# Tuning a nanobody against a Hyphomicrobiales RNA-binding protein

Our target was an RNA-binding protein from Hyphomicrobiales, or possibly one domain of it: MARQRERTDPPEPASPARQRIDLFIWHARFLRSRSAAADLVRKGHVRVNALRVTQPGHSLKTGDVLTLALPGRTWIVRVEAFSERRGPAEAGLALYTRLDAAMDATSA

Our starting nanobody was: EVQLVESGGGVVQPGGSLRLSCVASRIIFSKSVMAWYRQTPGNQRDWLATINPSGAGAYADSVKGRFTVSRDNAKNTVYLQMNSLRPEDTALYYCRDLFSDYWGQGTLVTVSS

The predicted pose of the binder on its target:
Amino acid sequence: MARQRERTDPPEPASPARQRIDLFIWHARFLRSRSAAADLVRKGHVRVNALRVTQPGHSLKTGDVLTLALPGRTWIVRVEAFSERRGPAEAGLALYTRLDAAMDATSA
Amino acid sequence: EVQLVESGGGVVQPGGSLRLSCVASRIIFSKSVMAWYRQTPGNQRDWLATINPSGAGAYADSVKGRFTVSRDNAKNTVYLQMNSLRPEDTALYYCRDLFSDYWGQGTLVTVSS
């Protein structure tokens, strides 16, 4: 009996179903360290679904919309997936969709 | 040893479509983060698209809306559906496992009138 398919629809977690917001911010490469990501959250610079969140351990789920007030620019992103570890920049880009109209990803 | 084999390249007219495939072996494909790149002569490889294990994709602005990355974990295969092709899409196309240092040989796409 063939079985068991590895593939499931996109919501099947081959990755975590939820993730701490500080880990997500760091894995998605918005900041260079997890401690900086946690500080961003604690300082009130992050909203989840329009509500300010100050707990770095806040649990995100896919579909959550984050507002990140980063130095020099604010990002609005939808969470698409979580990673078990931080990868190269191109891997971080697959964790979210940018929702704001600013397409100026080249300023870095 | 990781092996990545791209296929599906060819010659197509502007406005046409092609579907590229990349079969990966000797990796845990269901957990992989896969990406497509392209290279024109004399230039560095340009990132085009990434697909995470859940199937969510990210795209470079130059291909957003025209290219779609997808995966079939049962076949250890990642795909790049390319629509509305333009002459500037002419390049050698590579897939990559972003957590390894392996590239395939590439598959050539030529878009010419």
């Amino acid at each position: 009996m063939a079985r068991q398919r590895e593939r499931t629809d996109p919501p099947e977690p081959a990755s975590p179903a939820r993730q701490r917001i500080d880990l997500f911010i760091w894995h998605a490469r918005f900041l260079r360290s997890r401690s900086a990501a946690a500080d961003l959250v604690r300082k009130g610079h992050v909203r989840v679904n329009a509500l300010r969140v100050t707990q770095p351990g806040h649990s995100l789920k896919t579909g959550d919309v984050l507002t990140l007030a980063l130095p020099g620019r604010t990002w609005i992103v939808r969470v698409e997936a979580f990673s078990e570890r931080r990868g190269p920049a191109e891997a971080g880009l697959a964790l979210y969709t940018r929702l704001d109209a600013a397409m100026d990803a080249t300023s870095a | 040893e990781v092996q990545l084999v791209e296929s599906g390249g060819g010659v197509v007219q502007p406005g046409g479509s092609l579907r590229l495939s990349c079969v990966a072996s000797r990796i845990i494909f269901s957990k992989s983060v896969m990406a497509w790149y392209r290279q024109t002569p004399g230039n560095q490889r340009d990132w085009l698209a990434t697909i995470n294990p859940s199937g969510a994709g990210a795209y470079a602005d130059s291909v957003k809306g025209r290219f779609t990355v997808s995966r079939d974990n049962a076949k250890n295969t990642v795909y790049l559906q390319m629509n509305s092709l333009r002459p500037e899409d002419t390049a050698l196309y590579y897939c990559r496992d972003l957590f390894s240092d392996y590239w395939g040989q590439g598959t050539l796409v030529t878009v010419s009138s």

The nanobody began against a helical stretch of the target, spanning Glu90 to Ala94, and the loop before it. Its Tyr37, Trp47 and Thr50 gathered around the target's Glu90, while Val33, Leu98 and Phe99 touched the target's Ala91. Numbering is sequential along each chain, with no antibody scheme.

Every structure and effect on binding that follows is a computer model's estimate, and none was measured. Each mutant was built on, and compared with, the best design so far, which I'll call the template.

## 1. F99T

F99T, in CDR3, was disfavored by the calculation. The binder's Phe99 had rested against the target's Arg85, Gly87 and Ala91. With threonine, the model could not place the nanobody reliably, perhaps because a small polar side chain covered too little of that surface.

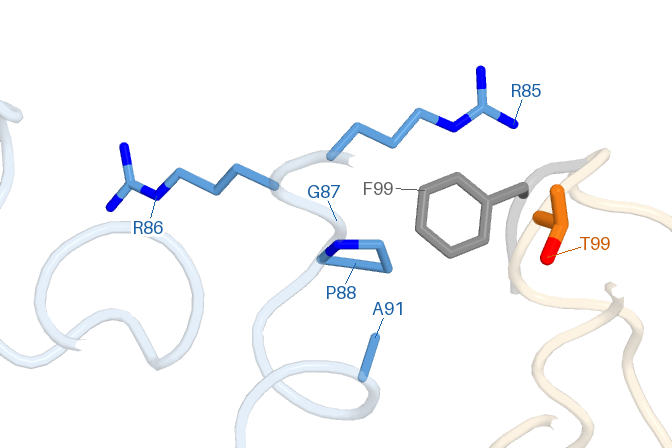
F99T overlaid on the template's pose near Arg85, Gly87 and Ala91, with the old side chain gray, the new one orange and the target's residues blue. Here and below, any dashes link polar atoms that lie close in one sampled model; the text goes by what most predictions agree on, which may be fewer bonds.

## 2. N52G, L98I and F99Y

Together, N52G, L98I and F99Y were predicted to weaken binding, and no dependable pose emerged. Glycine removed the CDR2 asparagine that had hydrogen-bonded to the backbone of the target's Ala94, while the other substitutions reshaped both CDR3 contacts with Ala91. We could not assign blame to any one.

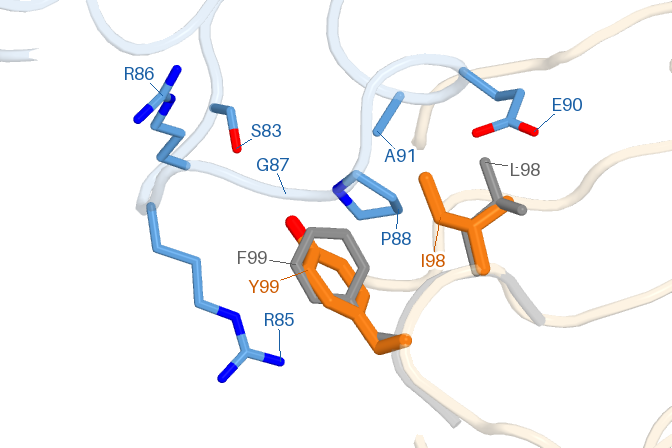
F99Y and L98I overlaid on the template's pose near Arg85, Glu90 and Ala91.

## 3. F99I

The calculation disfavored F99I. Isoleucine kept the position hydrophobic, yet the placement was again uncertain. Hydrophobicity alone apparently could not replace the ring against the target's Arg85, Gly87 and Ala91.

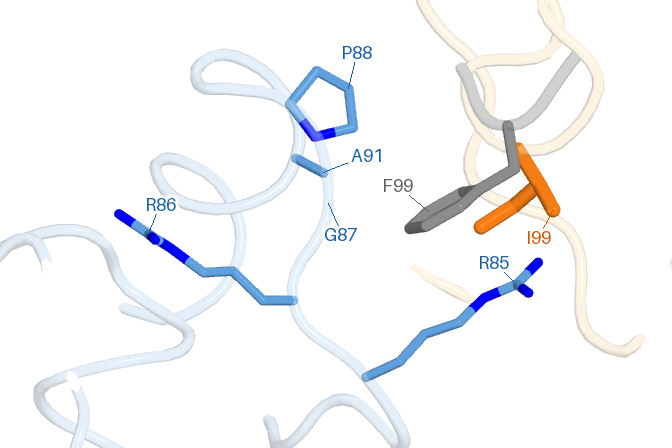
F99I overlaid on the template's pose near Arg85, Gly87 and Ala91.

## 4. F99L

F99L was predicted to weaken binding. Leucine branches farther from the backbone than isoleucine, but it too left the model without a trustworthy complex. This template seemed to depend on its phenylalanine.

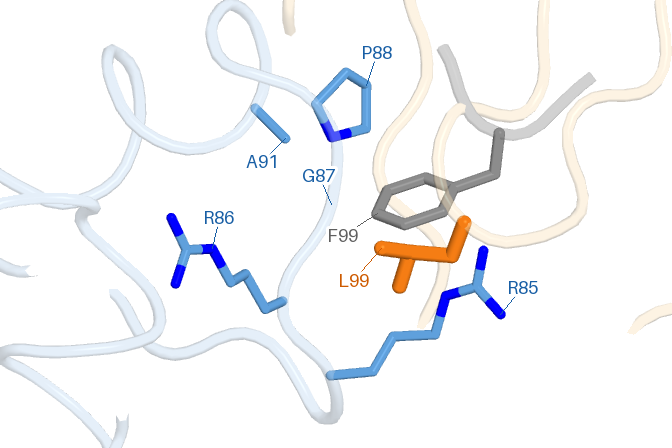
F99L beside the target's Arg85, Gly87 and Ala91.

## 5. V33M

V33M, in CDR1, was favored by the calculation and became the template. Valine had touched the target's Ala91; the longer, flexible methionine also reached Leu95, plausibly filling nonpolar space along the helix.

Nearby, the binder's Lys31, Tyr37 and Asn52 gained packing against Ala14, Glu90 and Ala94, respectively. Its Phe99 lost touch with Ala91.

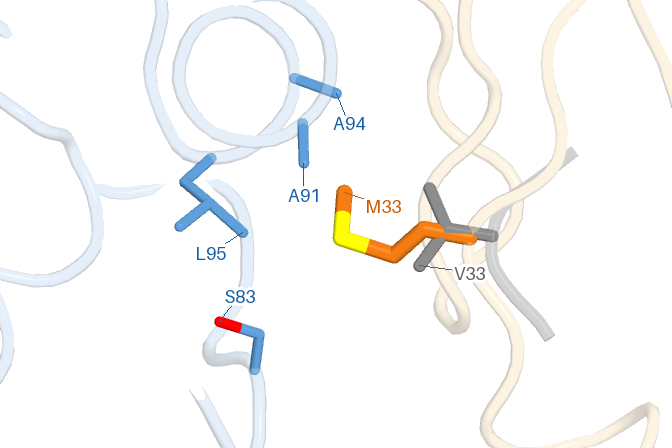
V33M beside the target's Ala91, Ala94 and Leu95.

## 6. F99I

With Met33 in place, F99I was predicted to weaken binding. Phenylalanine had spanned the target's Ser83, Arg85 and Gly87, whereas isoleucine touched only Arg85. The binder's Lys31 also left Ala14. Isoleucine's shape may have suited this loop poorly.

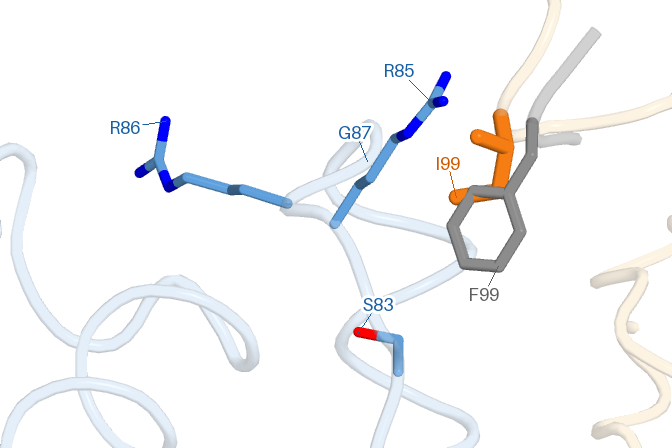
F99I beside the target's Ser83, Arg85 and Gly87.

## 7. T50V, P53Y and F99Y

The combination of T50V, P53Y and F99Y was disfavored by the calculation. Valine lacks threonine's hydroxyl, and binder position 50 lost its packing on Glu90 and its hydrogen bond to that residue's backbone. The binder's Ala58 also slipped off Ala94.

Tyr53 kept proline's contact with the target's Ser15, added packing on Ala81, and hydrogen-bonded to Ser15 and the Phe82 backbone. Tyr99 added Ala91 and a backbone hydrogen bond to Arg85. Losses on the helix may have outweighed these gains, but this mutant could not separate them.

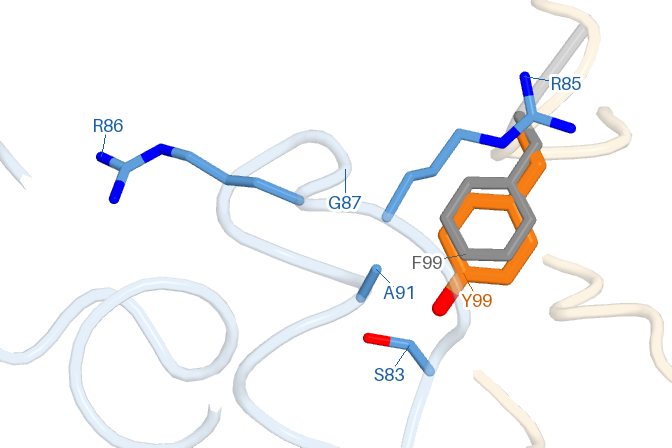
F99Y beside the target's Ser83, Arg85, Gly87 and Ala91.

## 8. F99L

On the Met33 template, F99L was predicted to strengthen binding, and we carried it forward. Leucine gave up the target's Ser83 and Gly87, but stayed against Arg85 and hydrogen-bonded to it through its own backbone. The binder's Lys31 lost Ala14.

Remember that this substitution had been disfavored with Val33. Perhaps methionine steadied the interface enough to make the ring dispensable.

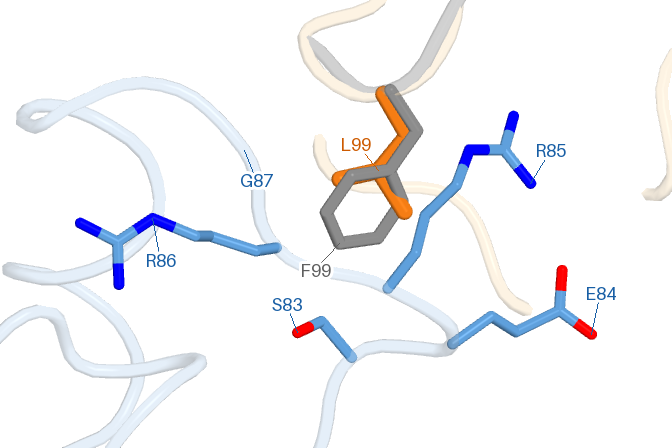
F99L near Ser83, Arg85 and Gly87, with the previous binder overlaid on the new pose.

## 9. I28T

I28T left predicted binding essentially unchanged, so the template stood. Neither isoleucine nor threonine at this CDR1 position made lasting contact with the target, which probably explains why polarity mattered so little.

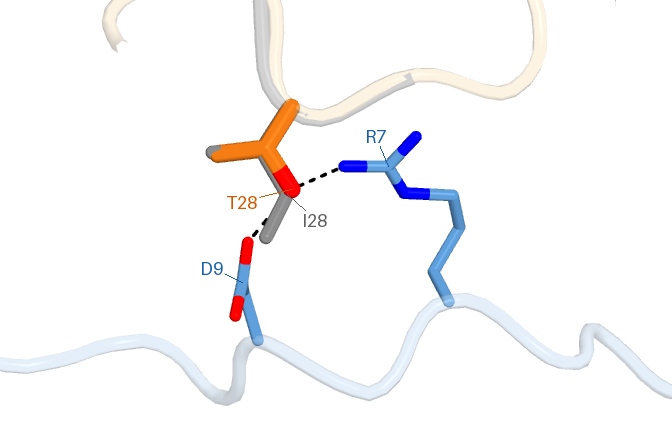
I28T near Arg7 and Asp9, with the previous binder overlaid on the new pose.

## 10. S30T

The calculation was indifferent to S30T, and we kept serine. Threonine added a methyl group in CDR1, but neither residue engaged the target consistently.

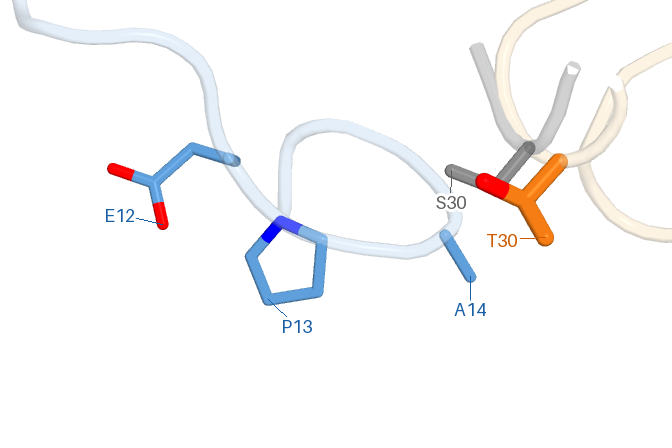
S30T near the target's Glu12, Pro13 and Ala14.

## 11. L99Y

L99Y was strongly disfavored by the calculation. Tyrosine packed against the target's Arg85 and Gly87, and the binder's Pro53 picked up Ala14, but the backbone hydrogen bond to Arg85 disappeared.

That loss may have mattered, although Tyr99 had made the bond in mutant 7, which was also disfavored. The contacts did not fully explain the size of the drop.

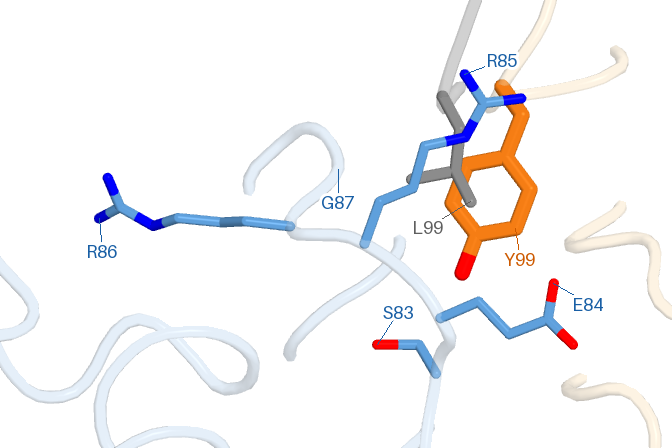
L99Y beside the target's Arg85 and Gly87.

## 12. L98P

L98P was predicted to weaken binding greatly. Leucine had lain across the target's Pro88, Glu90 and Ala91, and proline no longer reached Pro88. The binder's Lys31 lost its packing and salt bridge with Glu84, and Ala58 left Ala94.

Met33 and Leu99 gained contacts with Ala94 and Ala91, respectively. Still, proline's short, rigid ring may have both reduced coverage and disturbed CDR3.

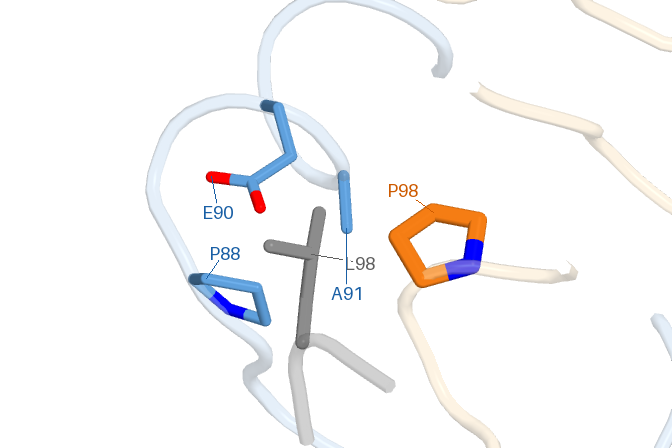
L98P beside the target's Pro88, Glu90 and Ala91.

## 13. S30N, L98G and L99Q

The calculation heavily disfavored the trio S30N, L98G and L99Q. The nanobody adopted another pose, with the backbones of Gly98 and Gln99 hydrogen-bonding to the target's Arg47. Asn30, like serine, found no regular partner. Removing both leucines plausibly cost CDR3 its hold around Arg85 and Pro88, though no single substitution could be blamed.

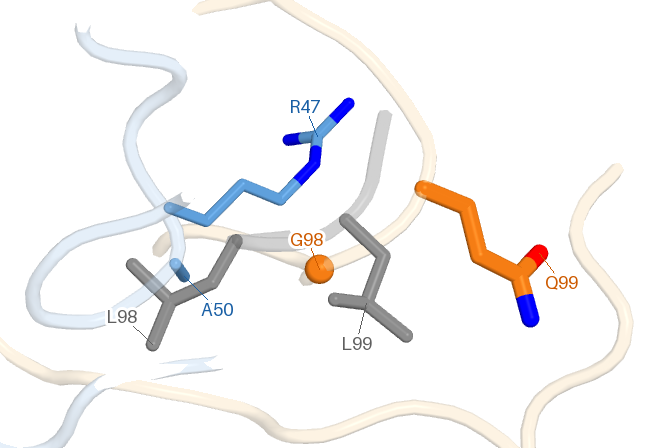
L98G and L99Q near Arg47 and Ala50, with the previous binder overlaid on the new pose.

## 14. L98F

For L98F, the prediction was much weaker binding. No reliable pose remained to inspect. A broad, flat ring may simply not have fitted where leucine met the target's Pro88, Glu90 and Ala91.

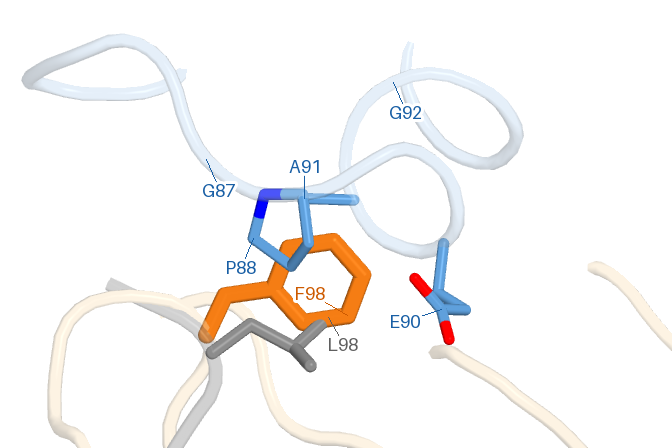
L98F overlaid on the template's pose near Pro88, Glu90 and Ala91.

## 15. K31R, S54L and S100D

K31R, S54L and S100D were jointly favored by the calculation, giving a new template. Arg31 kept lysine's packing and salt bridge with the target's Glu84, while adding contact with Pro13 and a hydrogen bond to the Ala14 backbone.

In CDR2, Leu54 traded serine's hydrogen bond to the Glu80 backbone for packing on Ala81, and Pro53 settled against Ser15. In CDR3, Ser100 had only grazed the target's Arg85, whereas negatively charged Asp100 formed a salt bridge with it. Any of the substitutions might have contributed.

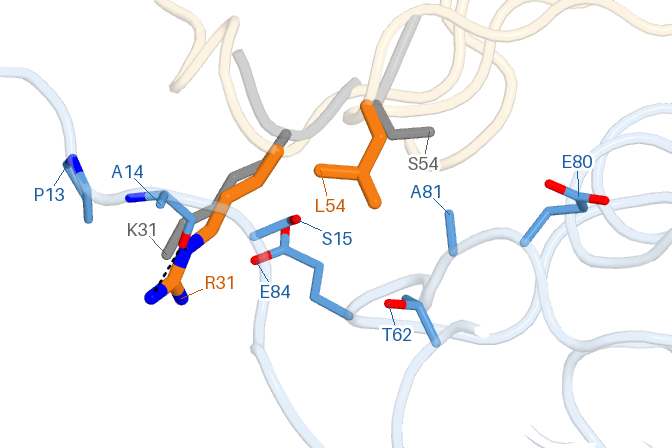
K31R and S54L beside the target's Pro13, Ala14, Glu80, Ala81 and Glu84.

## 16. R31S

R31S was predicted to weaken binding, so arginine stayed. Serine merely touched the target's Ala14, losing the hydrogen bond there, the Pro13 contact and the Glu84 salt bridge. This suggested that length and positive charge mattered, without showing whether arginine surpassed lysine.

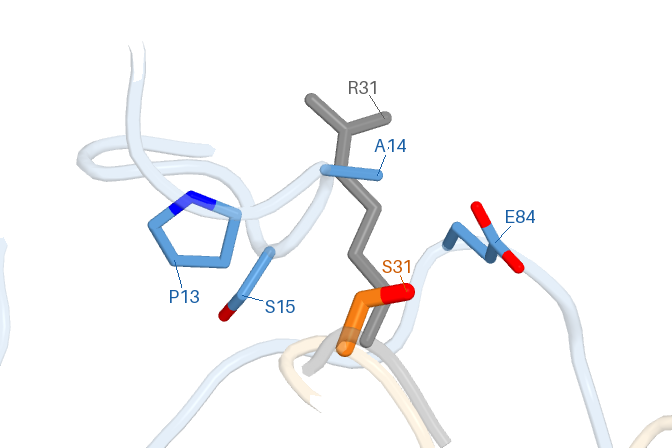
R31S beside the target's Pro13, Ala14 and Glu84.

## What the predictions favored

The best design was mutant 15, carrying K31R, V33M, S54L, F99L and S100D. It had a confidently modelled interface and was predicted to bind far better than the start.

Its sequence was: EVQLVESGGGVVQPGGSLRLSCVASRIIFSRSMMAWYRQTPGNQRDWLATINPLGAGAYADSVKGRFTVSRDNAKNTVYLQMNSLRPEDTALYYCRDLLDDYWGQGTLVTVSS

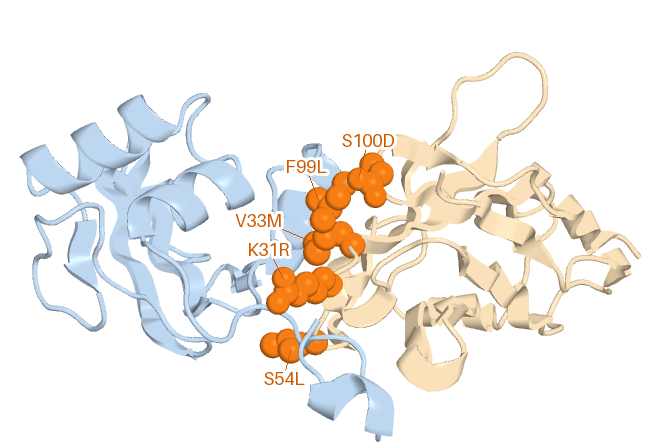
The final complex, with the target pale blue, the binder pale orange and the side chains that differ from the start as orange spheres.

So what did this target want? On its helix, the predictions favored a long nonpolar side chain, the binder's Met33, reaching Ala91 and Leu95. They also favored Leu98 across Pro88, Glu90 and Ala91. The binder's Tyr37, Thr50 and Asn52 supplied hydrogen bonds to Glu90 and Ala94, with Trp47 and Ala58 covering Leu93, though none of these was tested alone.

Along the target's loops, the favored design matched charges, with Arg31 facing Glu84 and Asp100 facing Arg85, and set Leu54 against Ala81. Asp100 and Leu54 were supported only as part of a combination. Leu99 suited Arg85, but only once Met33 was present.

The predictions argued against proline or phenylalanine at binder position 98, against threonine, isoleucine or tyrosine at 99, and against shortening Arg31 to serine. Above all, they favored side chains that fitted the target together with their neighbors, since extra contacts alone did not ensure stronger predicted binding.